The surface covered by this antibody Fv is a patch of strands and loops, mixing aromatic, aliphatic and charged side chains, on a sequence from the Enterobacterales cell division protein FtsZ. Every structure and binding outcome described here is a computational prediction, not a measurement.

Target: MYGTALMPRHAVVPGTMIKHKGKYWRASANLEKGLYALTPSEVTRINSDTIEVMLNQRGLPLIN

Starting design: VH: EVQLVESGGGLVQPGGSLRLSCAASGFTFSSYLMHWVRQAPGKGLEWVASIDIDGDYTSYADSVKGRFTISADTSKNTAYLQMNSLRAEDTAVYYCARGPDTSSDTWLGGQMDYWGQGTLVTVSS VL: DIQMTQSPSSLSASVGDRVTITCRASQSVLINNLAWYQQKPGKAPKLLIYSASTLQSGVPSRFSGSRSGTDFTLTISSLQPEDFATYYCQQLDYSFTWTFGQGTKVELK

Predicted complex (target, then binder):
């Protein structure tokens, strides 16, 4: 586990692992009305200005 | 009572265009994912396109990208499929189907719980 | 891209038989957004199961769904005359695309 960082929503690319509402999600499409993200069971659309992204061991956004 | 009614199918020549309509009633149309799913004669189901109306997001199967456009008119509670550059392999019954309610913070994203009865599109010389 | 392979493609069975249909995903089971549908000739599909194992309202309890790894199973515990139909699985992937299996036809022996 290498922590998290806040970044602007518009900068989140598909595949980025994010933390949202106590869960971990995989980012998908990122559109003006929101960033879509999924767990194995759920879908959400996030319209916050900033997103808490998970970091890899190099301190960069974790992308899967 | 939830109802979906497709219309606009017919016979069209290759290279032609058609617009299908899906008139919805009995639910808050703008709050749901809506889908088009097709079935060629004697074949299985194939997803074509989806729209998250409230999120203004569309997704397409690779087989139709660049040729088909899904849209919605919330003032008429109607989803549309604009089909251009039609090919013989586009011959199918086209169903519209309702997906999950996307107005809540999270939703379950896999199911299509209500379907119309379909409209036949035939692409033939 | 995730591909869904159903097996068998068809089967013959008698009323009262236990019927099992399998749908296999080509990749990791990161998504439990799998649904099962029943379709009779000339009719629209009908949702039976969503989220891999949740029974849709109004669907008889003889239908059940389960998952083991990338294998998803639809079971009909005691086949009834109205259950002769074609069954499809369907999944949503992370790229926001929906994929149907190729179908399993259940016929009267």
């Amino acid at each position: 586990m290498y922590g998290t960082a806040l970044m602007p929503r518009h900068a989140v690319v598909p595949g980025t692992m994010i933390k949202h509402k106590g869960k971990y999600w995989r980012a998908s499409a990122n559109l003006e009305k929101g960033l879509y993200a999924l767990t194995p069971s759920e879908v959400t659309r996030i319209n916050s200005d900033t997103i808490e992204v998970m970091l890899n061991q190099r301190g960069l956004p974790l992308i899967n | 009572e939830v109802q979906l009614v497709e219309s606009g199918g017919g016979l069209v020549q290759p290279g032609g265009s058609l617009r299908l309509s899906c008139a919805a009633s009995g639910f808050t149309f703008s709050s749901y994912l809506m889908h088009w799913v097709r079935q060629a004669p004697g074949k299985g189901l194939e997803w074509v396109a989806s729209i998250d109306i409230d999120g203004d997001y569309t997704s397409y199967a690779d087989s139709v990208k660049g040729r088909f456009t899904i849209s919605a008119d919330t003032s008429k509670n109607t989803a549309y499929l604009q089909m251009n550059s039609l090919r013989a392999e586009d011959t199918a019954v086209y169903y519209c189907a309702r997906g999950p309610d996307t107005s809540s913070d999270t939703w379950l994203g896999g199911q299509m719980d209500y379907w119309g009865q379909g409209t036949l599109v035939t692409v033939s010389s | 891209d995730i591909q869904m392979t159903q097996s068998p493609s068809s089967l013959s069975a008698s009323v009262g038989d236990r019927v099992t249909i399998t749908c296999r995903a080509s990749q990791s089971v990161l998504i439990n957004n799998l649904a099962w549908y029943q379709q009779k000739p000339g009719k629209a599909p009908k949702l039976l199961i969503y989220s891999a194992s949740t029974l849709q309202s109004g669907v008889p309890s003889r239908f059940s769904g389960s998952r083991s790894g990338t294998d998803f199973t639809l079971t009909i515990s005691s086949l009834q005359p109205e259950d002769f139909a074609t069954y499809y699985c369907q999944q949503l992937d992370y790229s926001f695309t929906w994929t149907f299996g190729q179908g399993t036809k259940v016929e009267l022996k």

HC and LC mark the binder's heavy and light chains, each numbered sequentially, and residues without a chain label belong to the target. Each candidate is built on the reference, the best design so far, and compared with it.

HC Y57L, in CDR-H2, is far superior to the starting design by the score. The tyrosine lies against A29, L31 and Y36. Leucine keeps the latter two, and HC D54 gains a backbone hydrogen bond with K33. A smaller aliphatic side chain seems to fit this hydrophobic spot better, and the candidate becomes the reference.

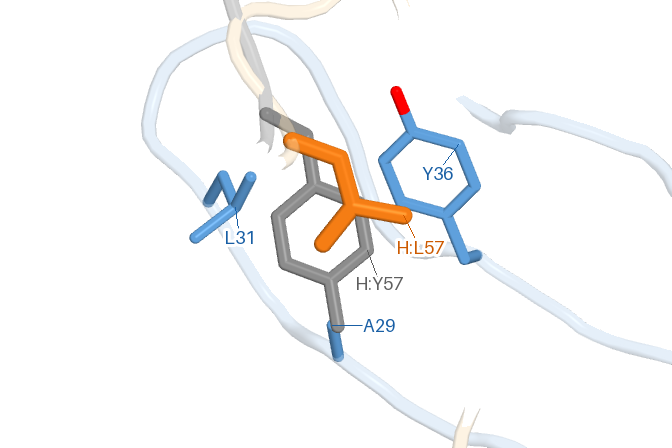
HC Y57L beside A29, L31 and Y36, with the old side chain gray, the new one orange and target residues blue. Dashes in these pictures mark polar contacts in a single prediction; the text goes by what most predictions agree on, which may be fewer bonds.

HC T102D, in CDR-H3, has a strongly negative predicted effect. The threonine only grazes R45. An aspartate might seem a natural partner for that arginine, but the complex can no longer be modelled reliably, so no contacts are available to explain the result.

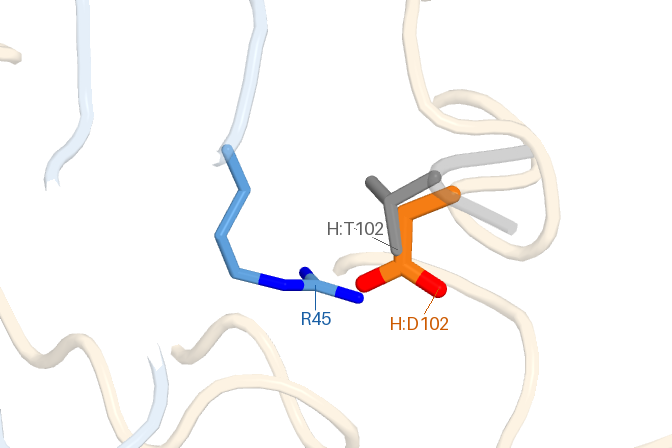
HC T102D shown with target R45.

LC Y94W, in CDR-L3, is predicted to be neutral. Like tyrosine, tryptophan rests against R26 and L38 and makes a backbone hydrogen bond with S28. It also reaches T39 and P40, but the wider coverage brings no apparent benefit, and tyrosine stays.

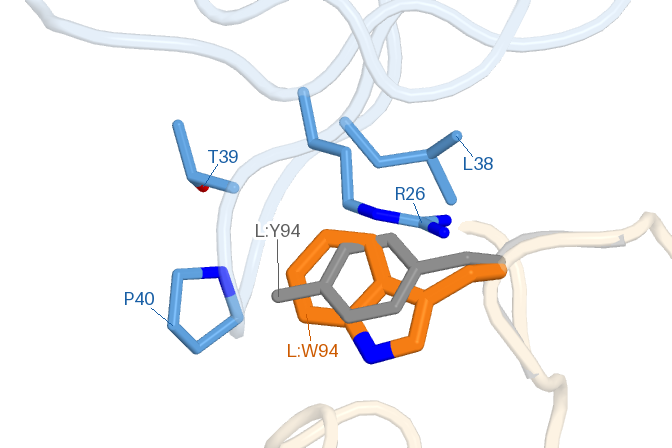
LC Y94W among R26, L38, T39 and P40.

LC N33I, in CDR-L1, is expected to give a weaker binder. The asparagine hydrogen-bonds to the backbone of P40, whereas isoleucine simply leans on S41. LC I31 gains contact with L38 and T39, while LC N32 loses S41 and LC F96 loses L38. The new nonpolar contacts probably fail to repay the lost hydrogen bond.

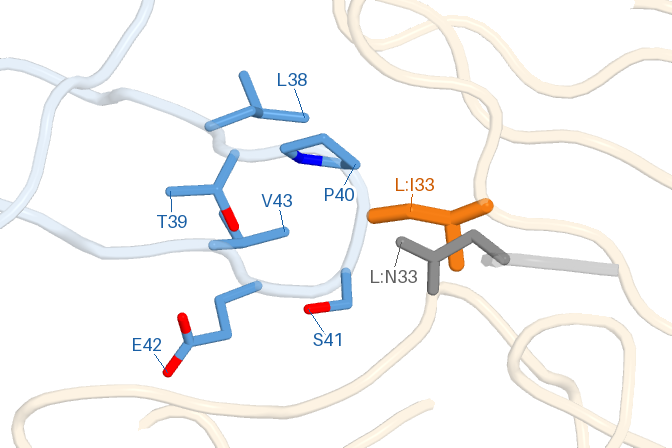
LC N33I along the target stretch from L38 to V43.

HC L57W is predicted to be highly deleterious. Leucine nestles against L31 and Y36, but with tryptophan no trustworthy binding arrangement emerges. The indole may be too bulky for this spot.

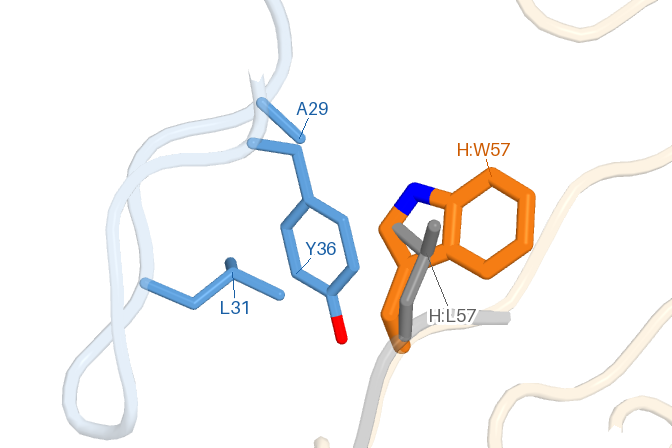
HC L57W with A29, L31 and Y36.

HC L57N is far inferior by the score. Asparagine still meets L31 and Y36 and even hydrogen-bonds to Y36, while HC T102 gains a backbone hydrogen bond with R45. However, HC D54 loses its bond with K33, and LC F96 parts from L38 and V43. Since asparagine is close to leucine in size, polarity is the likely problem.

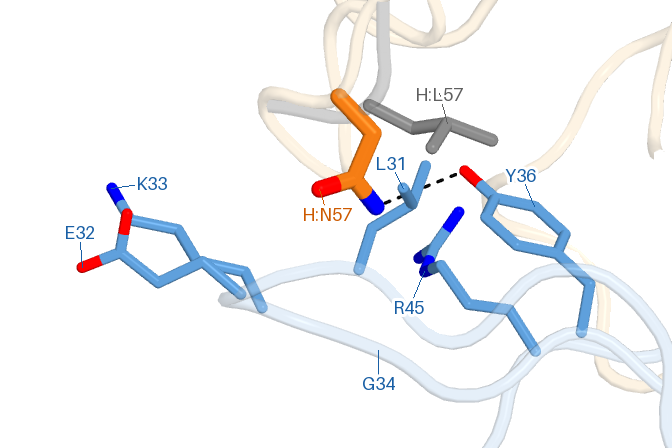
HC L57N near L31, K33, Y36 and R45, with the old binder laid onto the new pose.

For HC L108E, in CDR-H3, the predicted effect is negligible. Either side chain merely brushes S41, although HC T106 gains contact with E42. So peripheral a position can apparently accept a charge, but the reference keeps leucine.

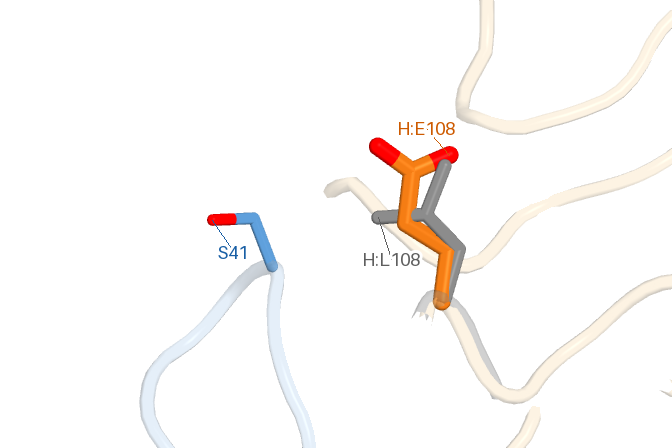
HC L108E next to S41.

HC W107F, also in CDR-H3, is expected to be a much weaker binder. Tryptophan spans Y36, V43 and T44, and its main chain hydrogen-bonds to that of V43. Phenylalanine keeps only the interactions with V43, and HC T106 loses a hydrogen bond to E42. A single ring appears too small to cover this part of the strands.

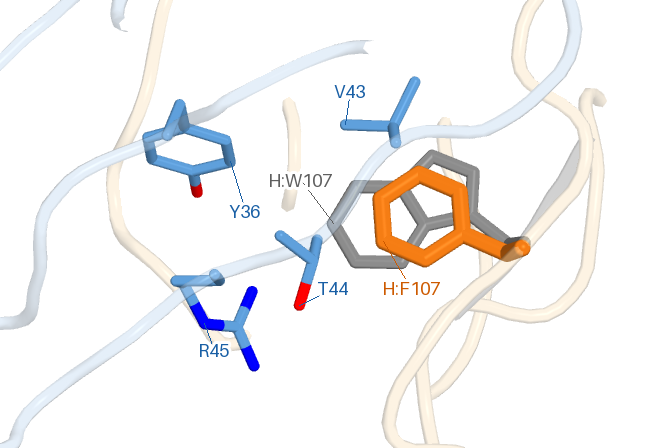
HC W107F against Y36, V43, T44 and R45.

LC F96Y, in CDR-L3, has a negative predicted effect. Phenylalanine contacts S28, Y36, L38 and V43. Tyrosine lies against A29 and Y36 and makes a backbone hydrogen bond with S28, giving up L38 and V43. LC L92 picks up L38, but the bond between HC D54 and K33 disappears. The added hydroxyl may push the ring off its hydrophobic seat.

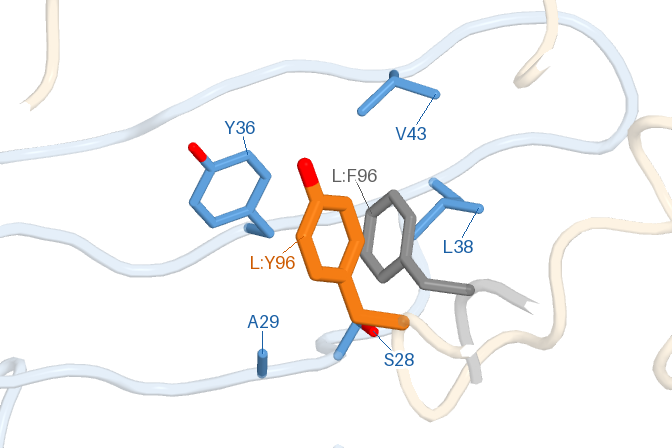
LC F96Y amid S28, A29, Y36, L38 and V43.

HC L57P is predicted to be deleterious. Proline gives up leucine's contact with Y36 and hardly reaches L31. The neighbors rearrange: HC D54 switches its salt bridge from R45 to K33, while HC D56 trades its K33 salt bridge for a hydrogen bond to that residue's backbone and approaches the like-charged E32. LC F96 also loses L38. Proline probably both underfills the site and reshapes the loop.

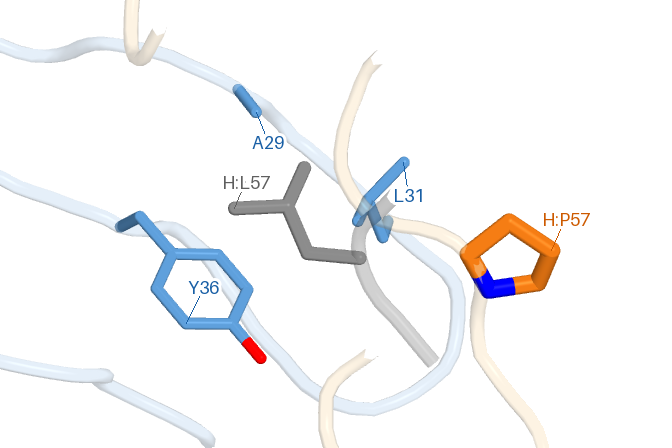
HC L57P in the vicinity of A29, L31 and Y36.

LC F96L is expected to be a stronger binder. Leucine retains phenylalanine's contacts with S28, Y36 and L38, though V43 drops out and HC D54 loses its backbone hydrogen bond with K33. These losses do not explain the gain, but a compact nonpolar side chain may settle more easily here. The mutation joins HC Y57L in the reference.

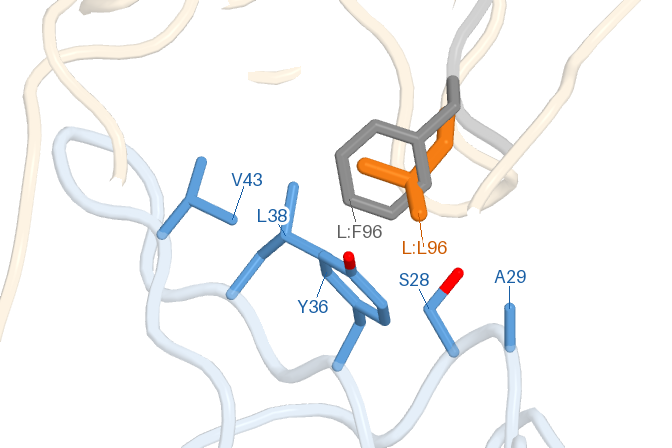
LC F96L with S28, A29, Y36, L38 and V43.

HC L57Y, which restores the starting residue in this new background, is inferior by the score. Tyrosine again adds A29 to the contacts with L31 and Y36. Touching more of the target evidently does not ensure a better fit, and leucine remains.

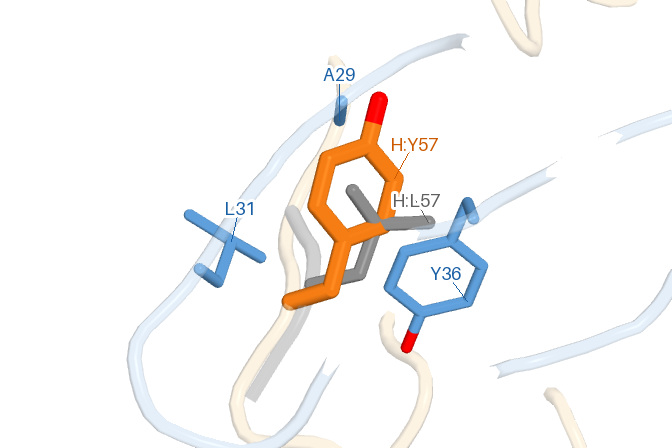
HC L57Y facing A29, L31 and Y36.

The predicted effect of HC D52V, in CDR-H2, is strongly negative. Aspartate both rests on Y36 and hydrogen-bonds to it, while valine can only rest there. HC D56 loses its salt bridge with K33 and instead meets L31 and the backbone of E32, and HC D54 gains a backbone hydrogen bond with R45. The carboxylate seems to hold this loop in position.

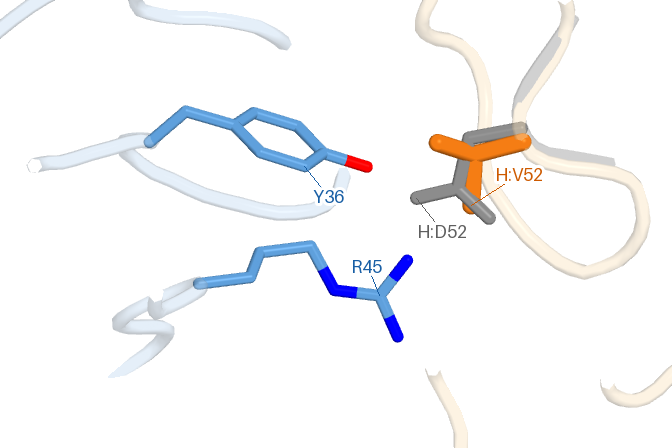
HC D52V beside Y36 and R45.

HC D54L, in the same loop, is predicted to be beneficial. In this background the aspartate makes only glancing contact with K33 and R45, as does leucine. The gains lie in CDR-H3, where HC T102 forms hydrogen bonds with R45, one through backbone, and HC W107 now lies against that arginine. Removing a nearby negative charge may free R45 for these partners. The mutation enters the reference.

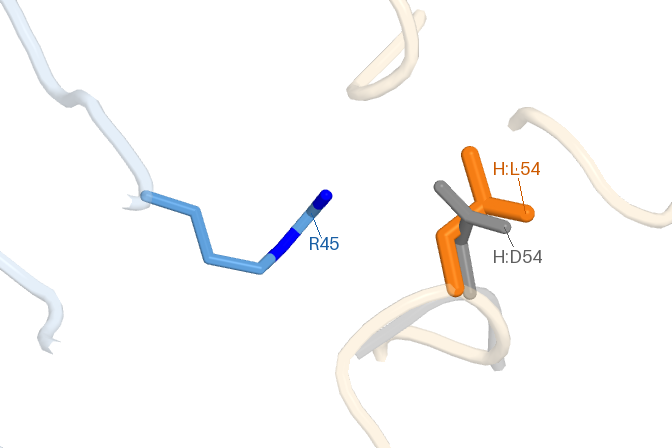
HC D54L near R45.

LC Y94F is level with the reference by the score. Phenylalanine keeps the contact with R26 and the backbone hydrogen bond with S28, but loses L38. The hydroxyl looks dispensable, though with nothing gained, tyrosine is retained.

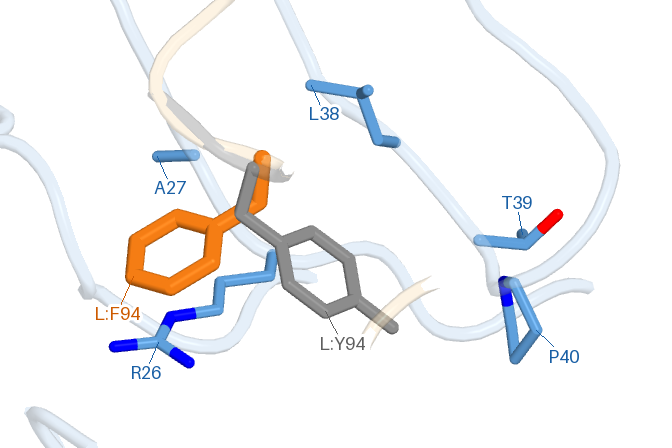
LC Y94F with R26, A27, L38, T39 and P40.

HC T106S, in CDR-H3, is expected to bind about as well as the reference. Serine gives up threonine's contact with W25 but preserves the hydrogen bond to E42 and sits against that glutamate. LC N32 gains S41, while HC T102 loses one hydrogen bond to R45 and LC I31 loses P40. The methyl group seems to matter little, and the mutation is not carried forward.

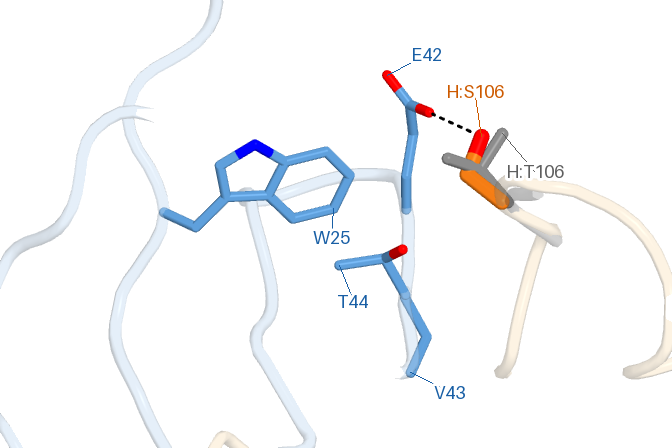
HC T106S alongside W25, E42, V43 and T44.

HC D52L is expected to make a far weaker binder. Leucine still touches Y36 but cannot supply aspartate's hydrogen bond to it or the salt bridge with R45 present in this reference. HC T102 loses its bonds to R45, and HC D56 leaves its K33 salt bridge for L31 and an unfavorable approach to E32. A new backbone hydrogen bond between HC G55 and Y36 does not compensate. As with valine, nonpolar contact appears to be no substitute for the carboxylate.

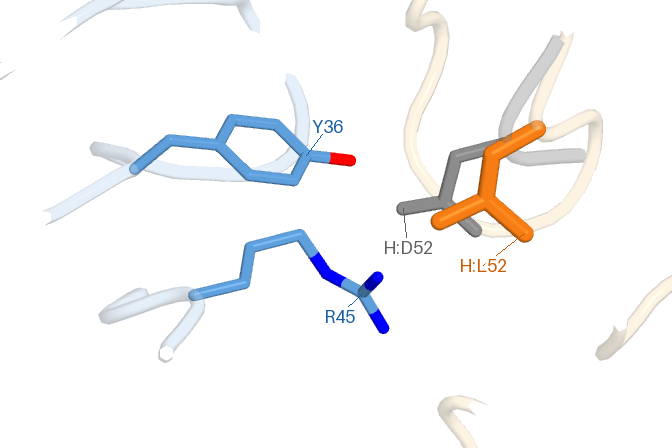
HC D52L shown with Y36 and R45.

The best design overall carries HC D54L/Y57L and LC F96L. It is far superior to the start by the score, and its interface is predicted with confidence.

Final design: VH: EVQLVESGGGLVQPGGSLRLSCAASGFTFSSYLMHWVRQAPGKGLEWVASIDILGDLTSYADSVKGRFTISADTSKNTAYLQMNSLRAEDTAVYYCARGPDTSSDTWLGGQMDYWGQGTLVTVSS VL: DIQMTQSPSSLSASVGDRVTITCRASQSVLINNLAWYQQKPGKAPKLLIYSASTLQSGVPSRFSGSRSGTDFTLTISSLQPEDFATYYCQQLDYSLTWTFGQGTKVELK

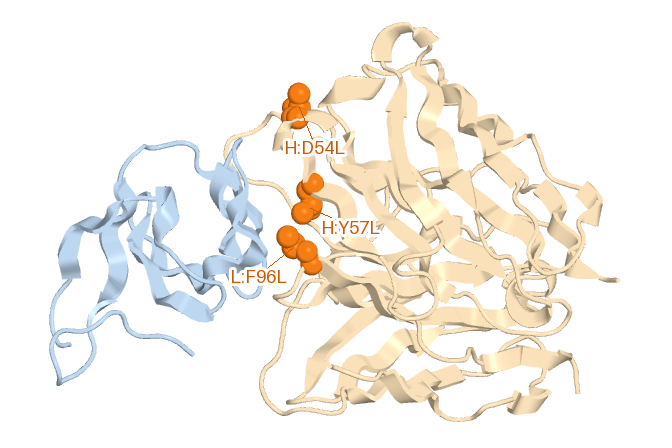
The final complex, with the target pale blue, the binder pale orange and side chains that differ from the start as orange spheres.

The predictions favor a binder that surrounds Y36 with distinct kinds of side chain. HC 52 calls for aspartate, which hydrogen-bonds to Y36 and pairs with R45, and HC 107 for tryptophan, which stretches from Y36 to V43, T44 and R45. Leucine is the preferred residue among those tried at HC 57, against L31 and Y36, and at LC 96, against S28, Y36 and L38. At HC 54, leucine is favored over aspartate, apparently through an indirect effect on R45.

Around this core, the models favor keeping HC T102 beside R45 and LC N33 at the backbone of P40. The salt bridges from HC D56 to K33 and from HC D105 to K21 are also part of the final interface, though neither aspartate is tested directly. There is more freedom at LC 94, where tyrosine, phenylalanine and tryptophan fare alike, at HC 106, which accepts threonine or serine, and at HC 108, which tolerates glutamate.

The changes the predictions discourage are aromatic residues, asparagine or proline at HC 57, tyrosine at LC 96, a smaller ring at HC 107, aspartate at HC 102, and aliphatic replacements for HC D52 or LC N33. On this surface, a well-matched side chain appears to count for more than one that simply reaches more of the target.